The target, a YdhG-like domain-containing protein from Bernardetia: MKKSEAVSEYFFKQEKYQNELFYLRKLIFEQLPNVKESIKWKMPFYDYQKKPLLYLRPIKENLIIGFMDGANLEDEEHLFAQKSLSLKRIRYLYFPQIIEQENIENLTEKEIEIQNKELQLFEQNFCKMLQKATIFIDNKSANS

The starting design, a 64-residue minibinder: MTIEEMIRNLKKIVKELEEIGDEIERMKKAGEVDKDKAEDAIDAVEMGLEMLDDVIDDLEEMLQ

Modelled complex:
Amino acid sequence: MKKSEAVSEYFFKQEKYQNELFYLRKLIFEQLPNVKESIKWKMPFYDYQKKPLLYLRPIKENLIIGFMDGANLEDEEHLFAQKSLSLKRIRYLYFPQIIEQENIENLTEKEIEIQNKELQLFEQNFCKMLQKATIFIDNKSANS
Amino acid sequence: MTIEEMIRNLKKIVKELEEIGDEIERMKKAGEVDKDKAEDAIDAVEMGLEMLDDVIDDLEEMLQ
């Protein structure tokens, strides 16, 4: 696996979501060791088997993960959001709101537990949809 | 040009770009164009639509 210097520079420039972006990069490479990382459209893109798989986009109050083939994936639990009806293929996952490090000292044990459960659920859902996306790309290549 | 006019113009551009994306998809399925290049173009259309939607959202917020 090979981390892109351009993507690292992008991450370091982010005032919000920097830690979450590094976390997502780690998770993506753990699941897909051969994925290719680059900057496209001024944001981090991840290519699986030379096809665009997903991108990471901090925008306004959110960090979104855009799945390029999201509409083609089974989504029985309704995990994906659709930005608008104009986007026929792209679907979003939203990164959960995480209490910032400078405020974590003020959290109760119950609040920390809730935050950890939300992150664990997100990780499970993200990895599930990531796997479905790679299977879709594999099937598209086999049917060529 | 008013903000309302800008929004109407952008929604027209969105509609036209959607139609272009649909036509590229049809051409790809019919084998009229290189499959990989058509996929790249469709991906770019989707990214452009996302950005145009963001501009529309920002303009609509200016109207509140």
């Amino acid at each position: 696996m090979k981390k892109s210097e351009a993507v690292s520079e992008y991450f370091f420039k982010q005032e919000k979501y920097q830690n979450e972006l590094f976390y997502l990069r780690k998770l993506i490479f753990e699941q897909l060791p051969n994925v290719k990382e680059s900057i496209k459209w001024k944001m981090p893109f991840y290519d699986y088997q030379k096809k665009p798989l997903l991108y990471l986009r901090p925008i306004k109050e959110n960090l979104i993960i855009g799945f390029m083939d999201g509409a083609n994936l089974e989504d029985e639990e309704h995990l994906f959001a659709q930005k608008s009806l104009s986007l026929k293929r792209i679907r979003y996952l939203y990164f959960p709101q995480i209490i910032e490090q400078e405020n974590i000292e003020n959290l109760t044990e119950k609040e920390i537990e809730i935050q950890n459960k939300e992150l664990q659920l997100f990780e499970q859902n993200f990895c599930k949809m990531l796997q479905k996306a790679t299977i879709f790309i594999d099937n598209k290549s086999a049917n060529s | 040009m008013t903000i309302e006019e800008m929004i109407r113009n952008l929604k027209k551009i969105v509609k036209e770009l959607e139609e272009i994306g649909d036509e590229i998809e049809r051409m790809k399925k019919a084998g009229e164009v290189d499959k990989d290049k058509a996929e790249d173009a469709i991906d770019a259309v989707e990214m452009g639509l996302e950005m145009l939607d963001d501009v529309i959202d920002d303009l609509e917020e200016m109207l509140q």

The site lay across several strands of the target and their neighboring loops. It combined an aromatic and hydrophobic patch (W41, M43, F45, Y55, M68), a loop running from K83 to I90, and a scattering of positive side chains, including K51, R57 and K60. The binder met it mostly with its acidic second helix, while its first helix touched the loop. Every structure and outcome here was computed, with no experimental affinity measurement behind it. Mutations always refer to the binder, and each mutant was compared with the baseline, the best design up to that point.

After E18Q and I42E, the binder was predicted to hold the target more tightly than the starting design did. E18 had packed and hydrogen-bonded against the target's S86, whereas Q18 bonded to that residue's backbone. I42 had packed on the target's R89, which E42 only grazed, though an acid may suit that positive neighborhood. The binder also gained an E25 salt bridge to the target's K88 and A44 packing on its W41. Both mutations entered the baseline.

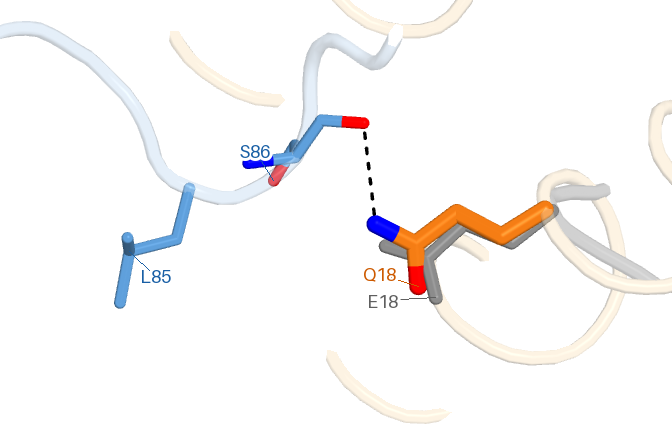
E18Q beside the target's L85 and S86, with the old side chain in gray, the new one in orange and target residues in blue. Dashes in these pictures mark polar contacts in a single prediction; some don't hold up in repeat predictions, and the text doesn't count them.

E25K, E39F and D43E together produced looser predicted binding than the baseline. K25 lost the salt bridge to the target's K88, and F39 gave up one to its K51 for packing on P52. E43 traded the target's R89 for a bridge to K40 and a hydrogen bond to W41. Shedding negative charge against so positive a surface was a plausible cost.

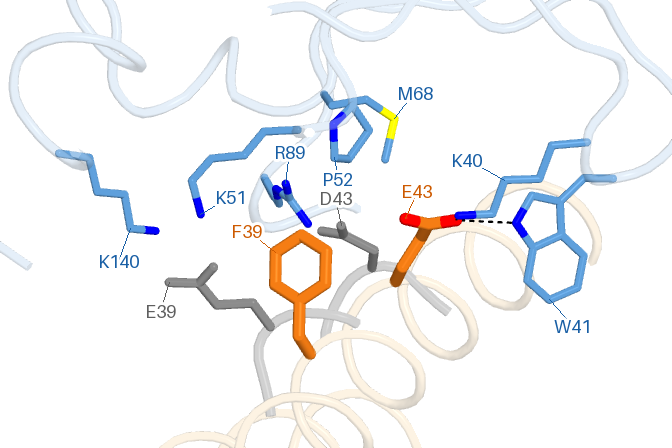
D43E and E39F near the target's K40, W41, K51, P52 and R89.

The mutant with E46M, E50Q and E61L showed a large loss in computed affinity. E46 had hydrogen-bonded to the backbone of the target's K88, R89 and I90, as a carboxylate can when a loop turns its NH groups toward it. Methionine kept much of the packing but none of those bonds. Q50 still bonded to the target's Y55 and Y92 but lost the salt bridge to R57, and L61 lost the one to K60.

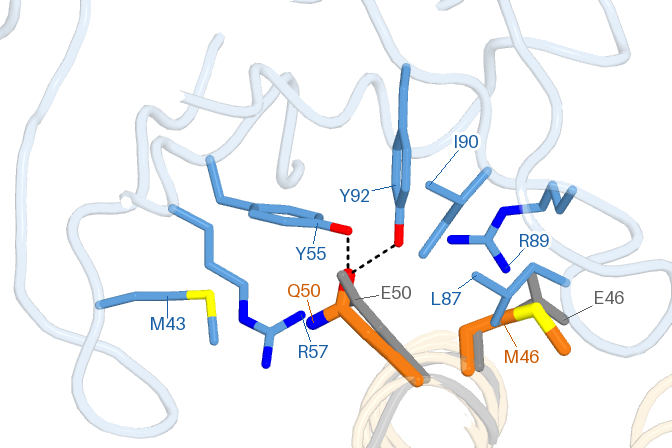
E50Q and E46M among the target's Y55, R57, L87, R89, I90 and Y92.

A44K and E46W left the design a much weaker binder in the prediction, with no reliable placement on the target. A44 had rested against the target's W41, and E46 against the loop backbone. Both replacements were bulkier and may not have fitted, but without a trustworthy structure that remained a guess.

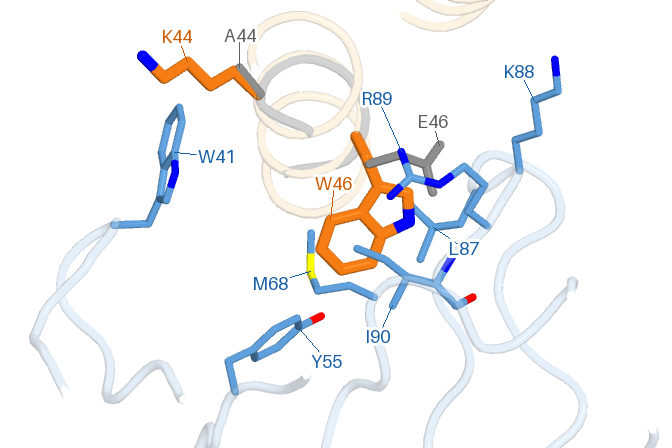
E46W and A44K laid onto the earlier design's pose, near the target's W41 and L87 to I90.

With E46P and D53E, the modelled grip was far looser than the baseline's. P46 kept only packing on the target's I90. Proline has no side chain capable of hydrogen bonding and tends to distort a helix. E53 also lost the aspartate's bonds to the target's S84 and S86, so the loop was released at both ends.

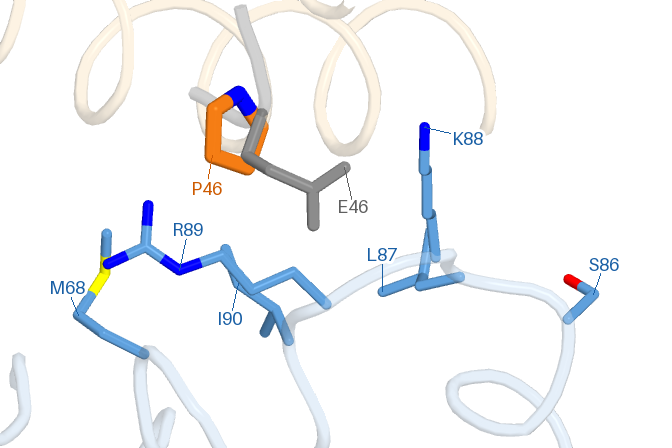
E46P facing the target's L87, K88, R89 and I90.

Q18E and D58M gave much looser computed binding. Position 18 returned to its original contacts with the target's S86, giving up the backbone bond, and the binder's D53 lost its own bond to that serine. M58 found no lasting partner, where the aspartate had paired with the target's K60. Either mutation could have contributed.

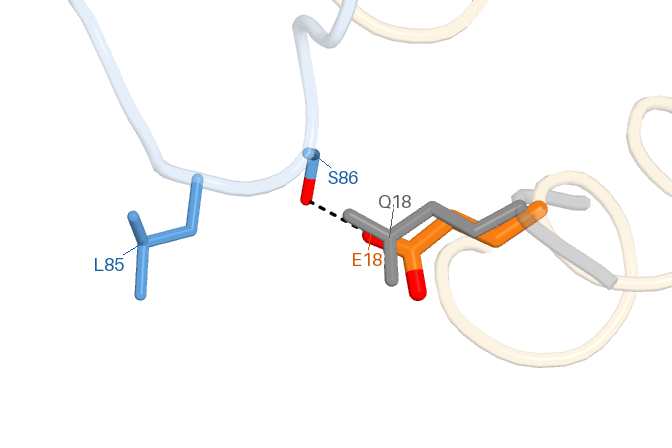
Q18E next to the target's L85 and S86.

Scored against the target, the mutant carrying D36E and M47F had a steep drop in predicted affinity. E36 kept the charge but lost the salt bridge to the target's K51, a reminder that side-chain length matters too. M47 had spread across the target's W41, M43, F45, Y55 and M68. Phenylalanine reached all of those except M68, perhaps because a rigid ring adapts less readily than methionine.

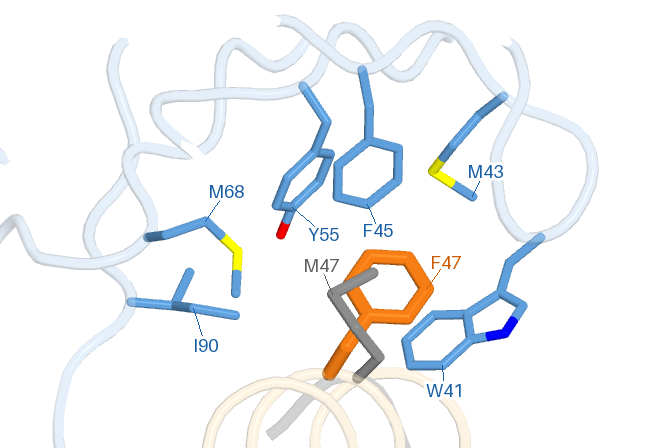
M47F against the target's W41, M43, F45, Y55 and M68.

Q18T, D43E and D53N made the design a far weaker predicted binder. The shorter T18 no longer reached the target's S86, and N53 lost the bonds to S84 and S86. E43 again engaged the target's K40 and W41, this time leaving both R89 and M68. The binder's E46 also lost its bond to the target's K88 backbone, suggesting a generally poorer fit to the loop.

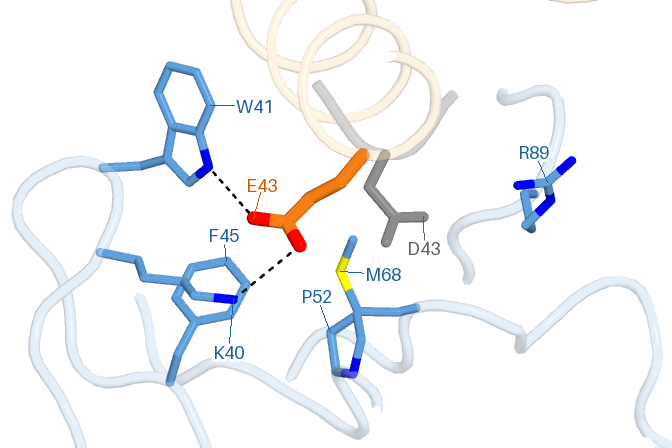
D43E with the target's K40, W41, M68 and R89.

After A44S and M47Y, the binder was expected to hold on much more loosely than the baseline. S44 scarcely met the target's W41, on which alanine had packed. Y47 kept the target's W41 and M43 but lost F45, Y55 and M68. Both mutations brought a hydroxyl to a largely hydrophobic patch, and neither found a hydrogen bond to the target in return.

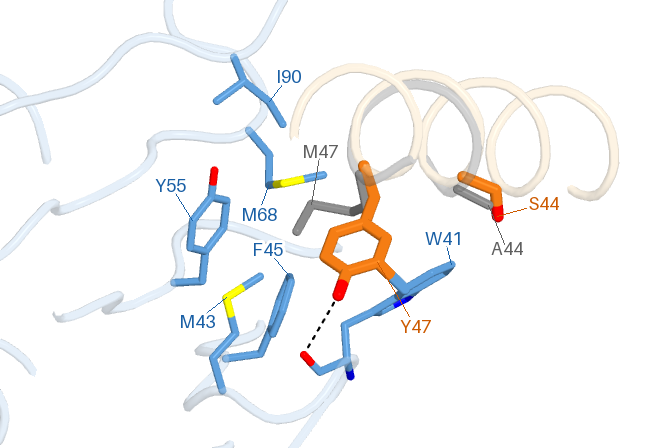
M47Y and A44S near the target's W41, M43, F45, Y55 and M68.

E46W and M47L produced far looser predicted binding, and the complex could not be modelled with confidence. The pair replaced both the acid that held the target's loop and the methionine on its hydrophobic patch. Leucine is usually a mild substitute for methionine, but its effect could not be separated from the tryptophan's.

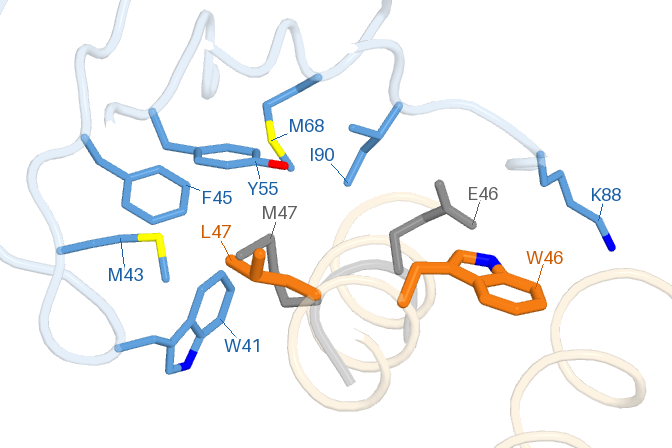
M47L and E46W with the target's W41, Y55, M68, K88 and I90.

The mutant with E25N, E50S and D53E registered a loss in computed affinity. N25 dropped the salt bridge to the target's K88. The short S50 bonded to the target's Y92 and packed on L87, but lost Y55 and R57. E53 kept the bonds to the target's S84 and S86 and added one to the S86 backbone, so the lost salt bridges were the likelier explanation.

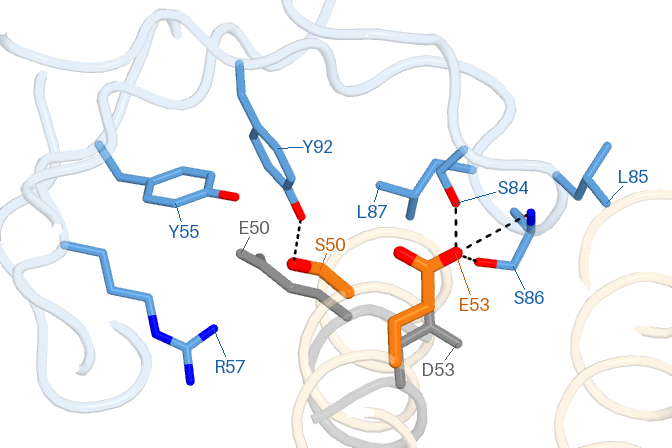
E50S and D53E among the target's Y55, R57, S84, S86, L87 and Y92.

K35P and E46K left a much weaker binder by prediction, with no dependable bound structure. K35 had only brushed the target's K140 and S144, though a proline could have disturbed the binder's helix. Lysine at 46 could not accept the glutamate's backbone hydrogen bonds, and would have put a positive charge beside the target's K88 and R89.

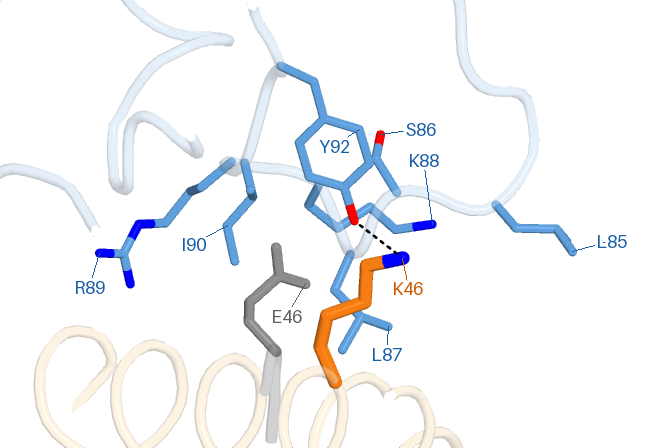
E46K by the target's L87, K88, R89 and I90.

With V14I and M51K, the binder was predicted to grip more tightly than the baseline. The slightly larger I14 packed on the target's S86, which valine had hardly reached. The binder's new K51 replaced packing on the target's R57 with a like charge close to it, which would normally be unfavorable, although the binder's E50 now packed on that arginine. The contacts did not fully explain the gain. Both mutations joined the baseline.

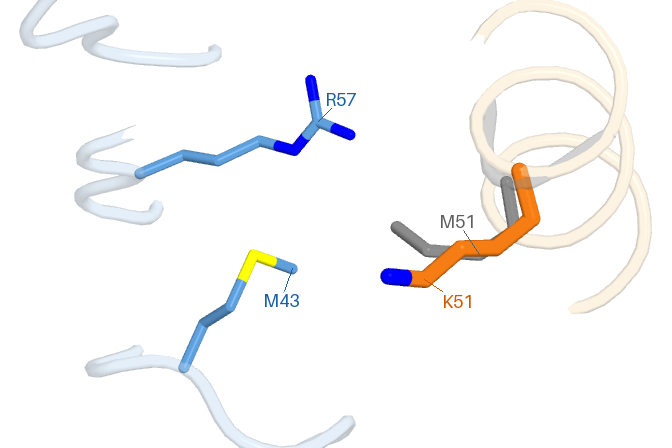
M51K beside the target's M43 and R57.

Compared with that baseline, E39Q, L49I and E50N gave much looser modelled binding. Q39 exchanged a salt bridge with the target's K51 for a hydrogen bond to K140, and I49 packed more closely on the target's S86 and L87. N50 kept the bonds to the target's Y55 and Y92 but could not form a salt bridge with R57. As with Q50, keeping the hydrogen bonds without the charge appeared insufficient.

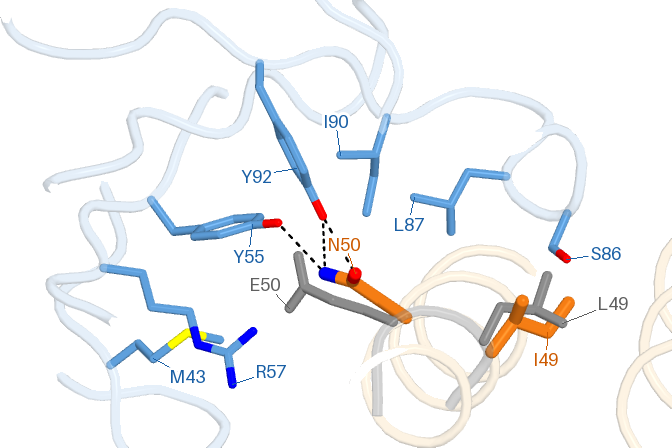
E50N and L49I near the target's Y55, R57, S86, L87 and Y92.

The mutant with E16D, G21Y and D43E showed a gain in predicted affinity. Position 16 had no stable target contact before or after. Y21 reached the loop where glycine had offered nothing, packing on the target's K88 and hydrogen-bonding to R89. E43 moved from the target's R89 to K40 and W41 while keeping M68, and the binder's E25 took up a salt bridge with R89. D43E had also appeared in losing mutants, so the tyrosine was a tempting explanation, though untested alone. All three were carried forward.

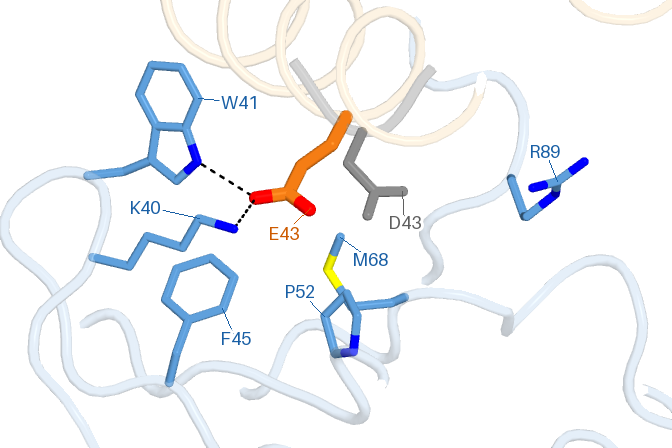
D43E alongside the target's K40, W41, M68 and R89.

Q18R and E46S made the design a far weaker binder in the calculation. R18 added a bond to the target's L85 backbone but brought positive charge close to K88. S46 touched only the target's I90, apparently too short to make the glutamate's backbone bonds. Farther along the helix, the binder's D58 and E61 lost their salt bridges to the target's K60.

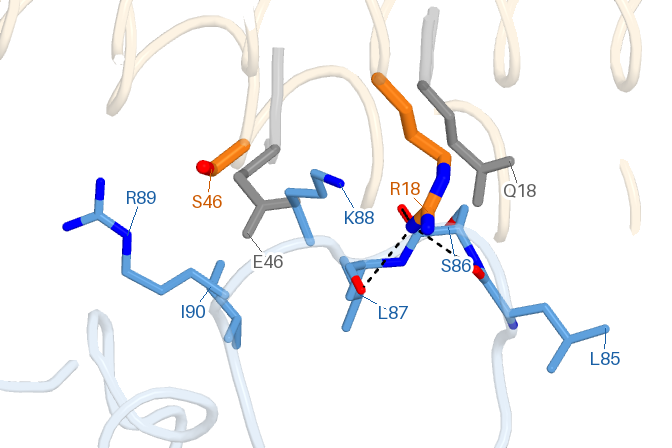
Q18R and E46S along the target's loop from L85 to I90.

After A44W, E46W and D58Y, the predicted hold was much looser than the baseline's, and no convincing bound arrangement emerged. Large aromatics replaced the alanine on the target's W41, the glutamate on its loop and the aspartate paired with its K60. Crowding and lost charge were both plausible causes.

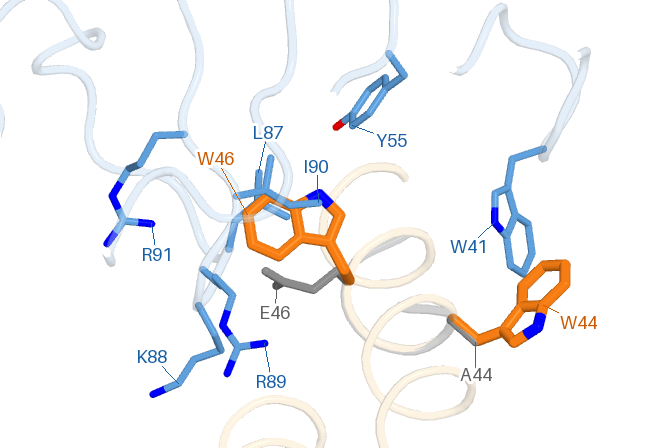
E46W and A44W laid onto the earlier design's pose, near the target's W41, Y55 and L87 to R91.

I14P, K35E and M47I produced looser computed binding. P14 skimmed the target's S86, much as isoleucine did in this baseline, and E35 lost the lysine's faint contact with the target's K140 and S144. I47 packed on the target's W41 and Y55, as methionine had. These small shifts explained little, though proline may have strained the first helix.

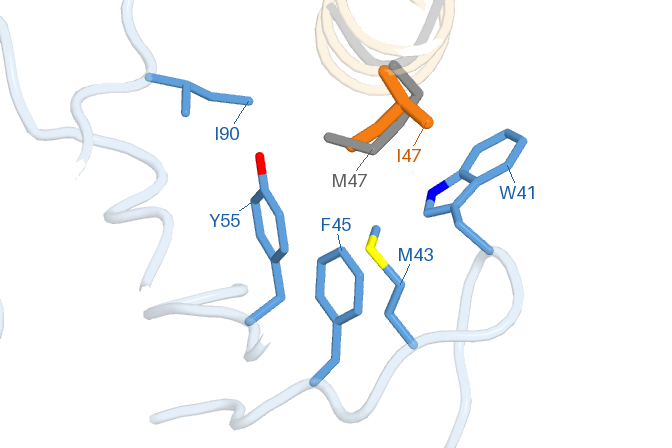
M47I against the target's W41, M43, F45 and Y55.

The best design overall carried V14I, E16D, E18Q, G21Y, I42E, D43E and M51K. It was predicted to bind far more tightly than the starting design, with a confidently modelled interface.

Its sequence: MTIEEMIRNLKKIIKDLQEIYDEIERMKKAGEVDKDKAEDAEEAVEMGLEKLDDVIDDLEEMLQ

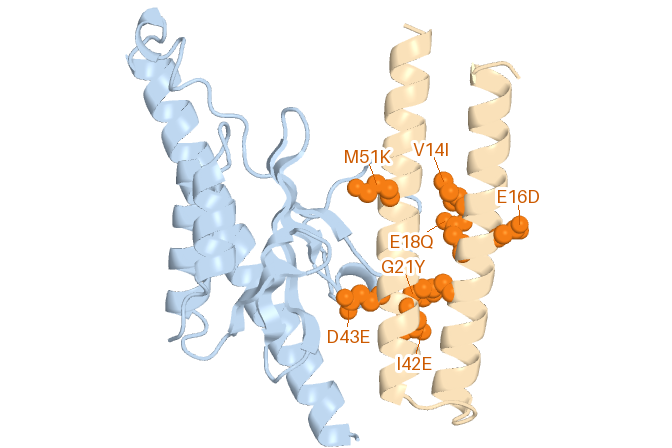
The whole final complex, with the target in pale blue, the binder in pale orange and the side chains that differ from the start as orange spheres.

For this target, the predictions favored an acidic helix with a small hydrophobic center, although mutations always came in groups and no position was tested alone. The clearest preference was for glutamate at binder position 46, bonding to the backbone of the target's K88, R89 and I90. Every mutant that replaced it fared far worse. They also favored glutamate at 50, which paired with the target's R57 while bonding to Y55 and Y92, and a small alanine at 44 and flexible methionine at 47 against the target's W41.

Around that center, the preferred design held the target's loop with Q18 and D53 at S86, Y21 and D22 at K88, and E25 and E42 at R89. Other acids met the target's outlying lysines: E43 at K40, D36 and E39 at K51, D57 at K83, and D58 and E61 at K60. The predictions argued against neutralizing or reversing these paired acids, putting bulky or hydroxyl-bearing side chains at 44 and 47, and introducing proline into the helices.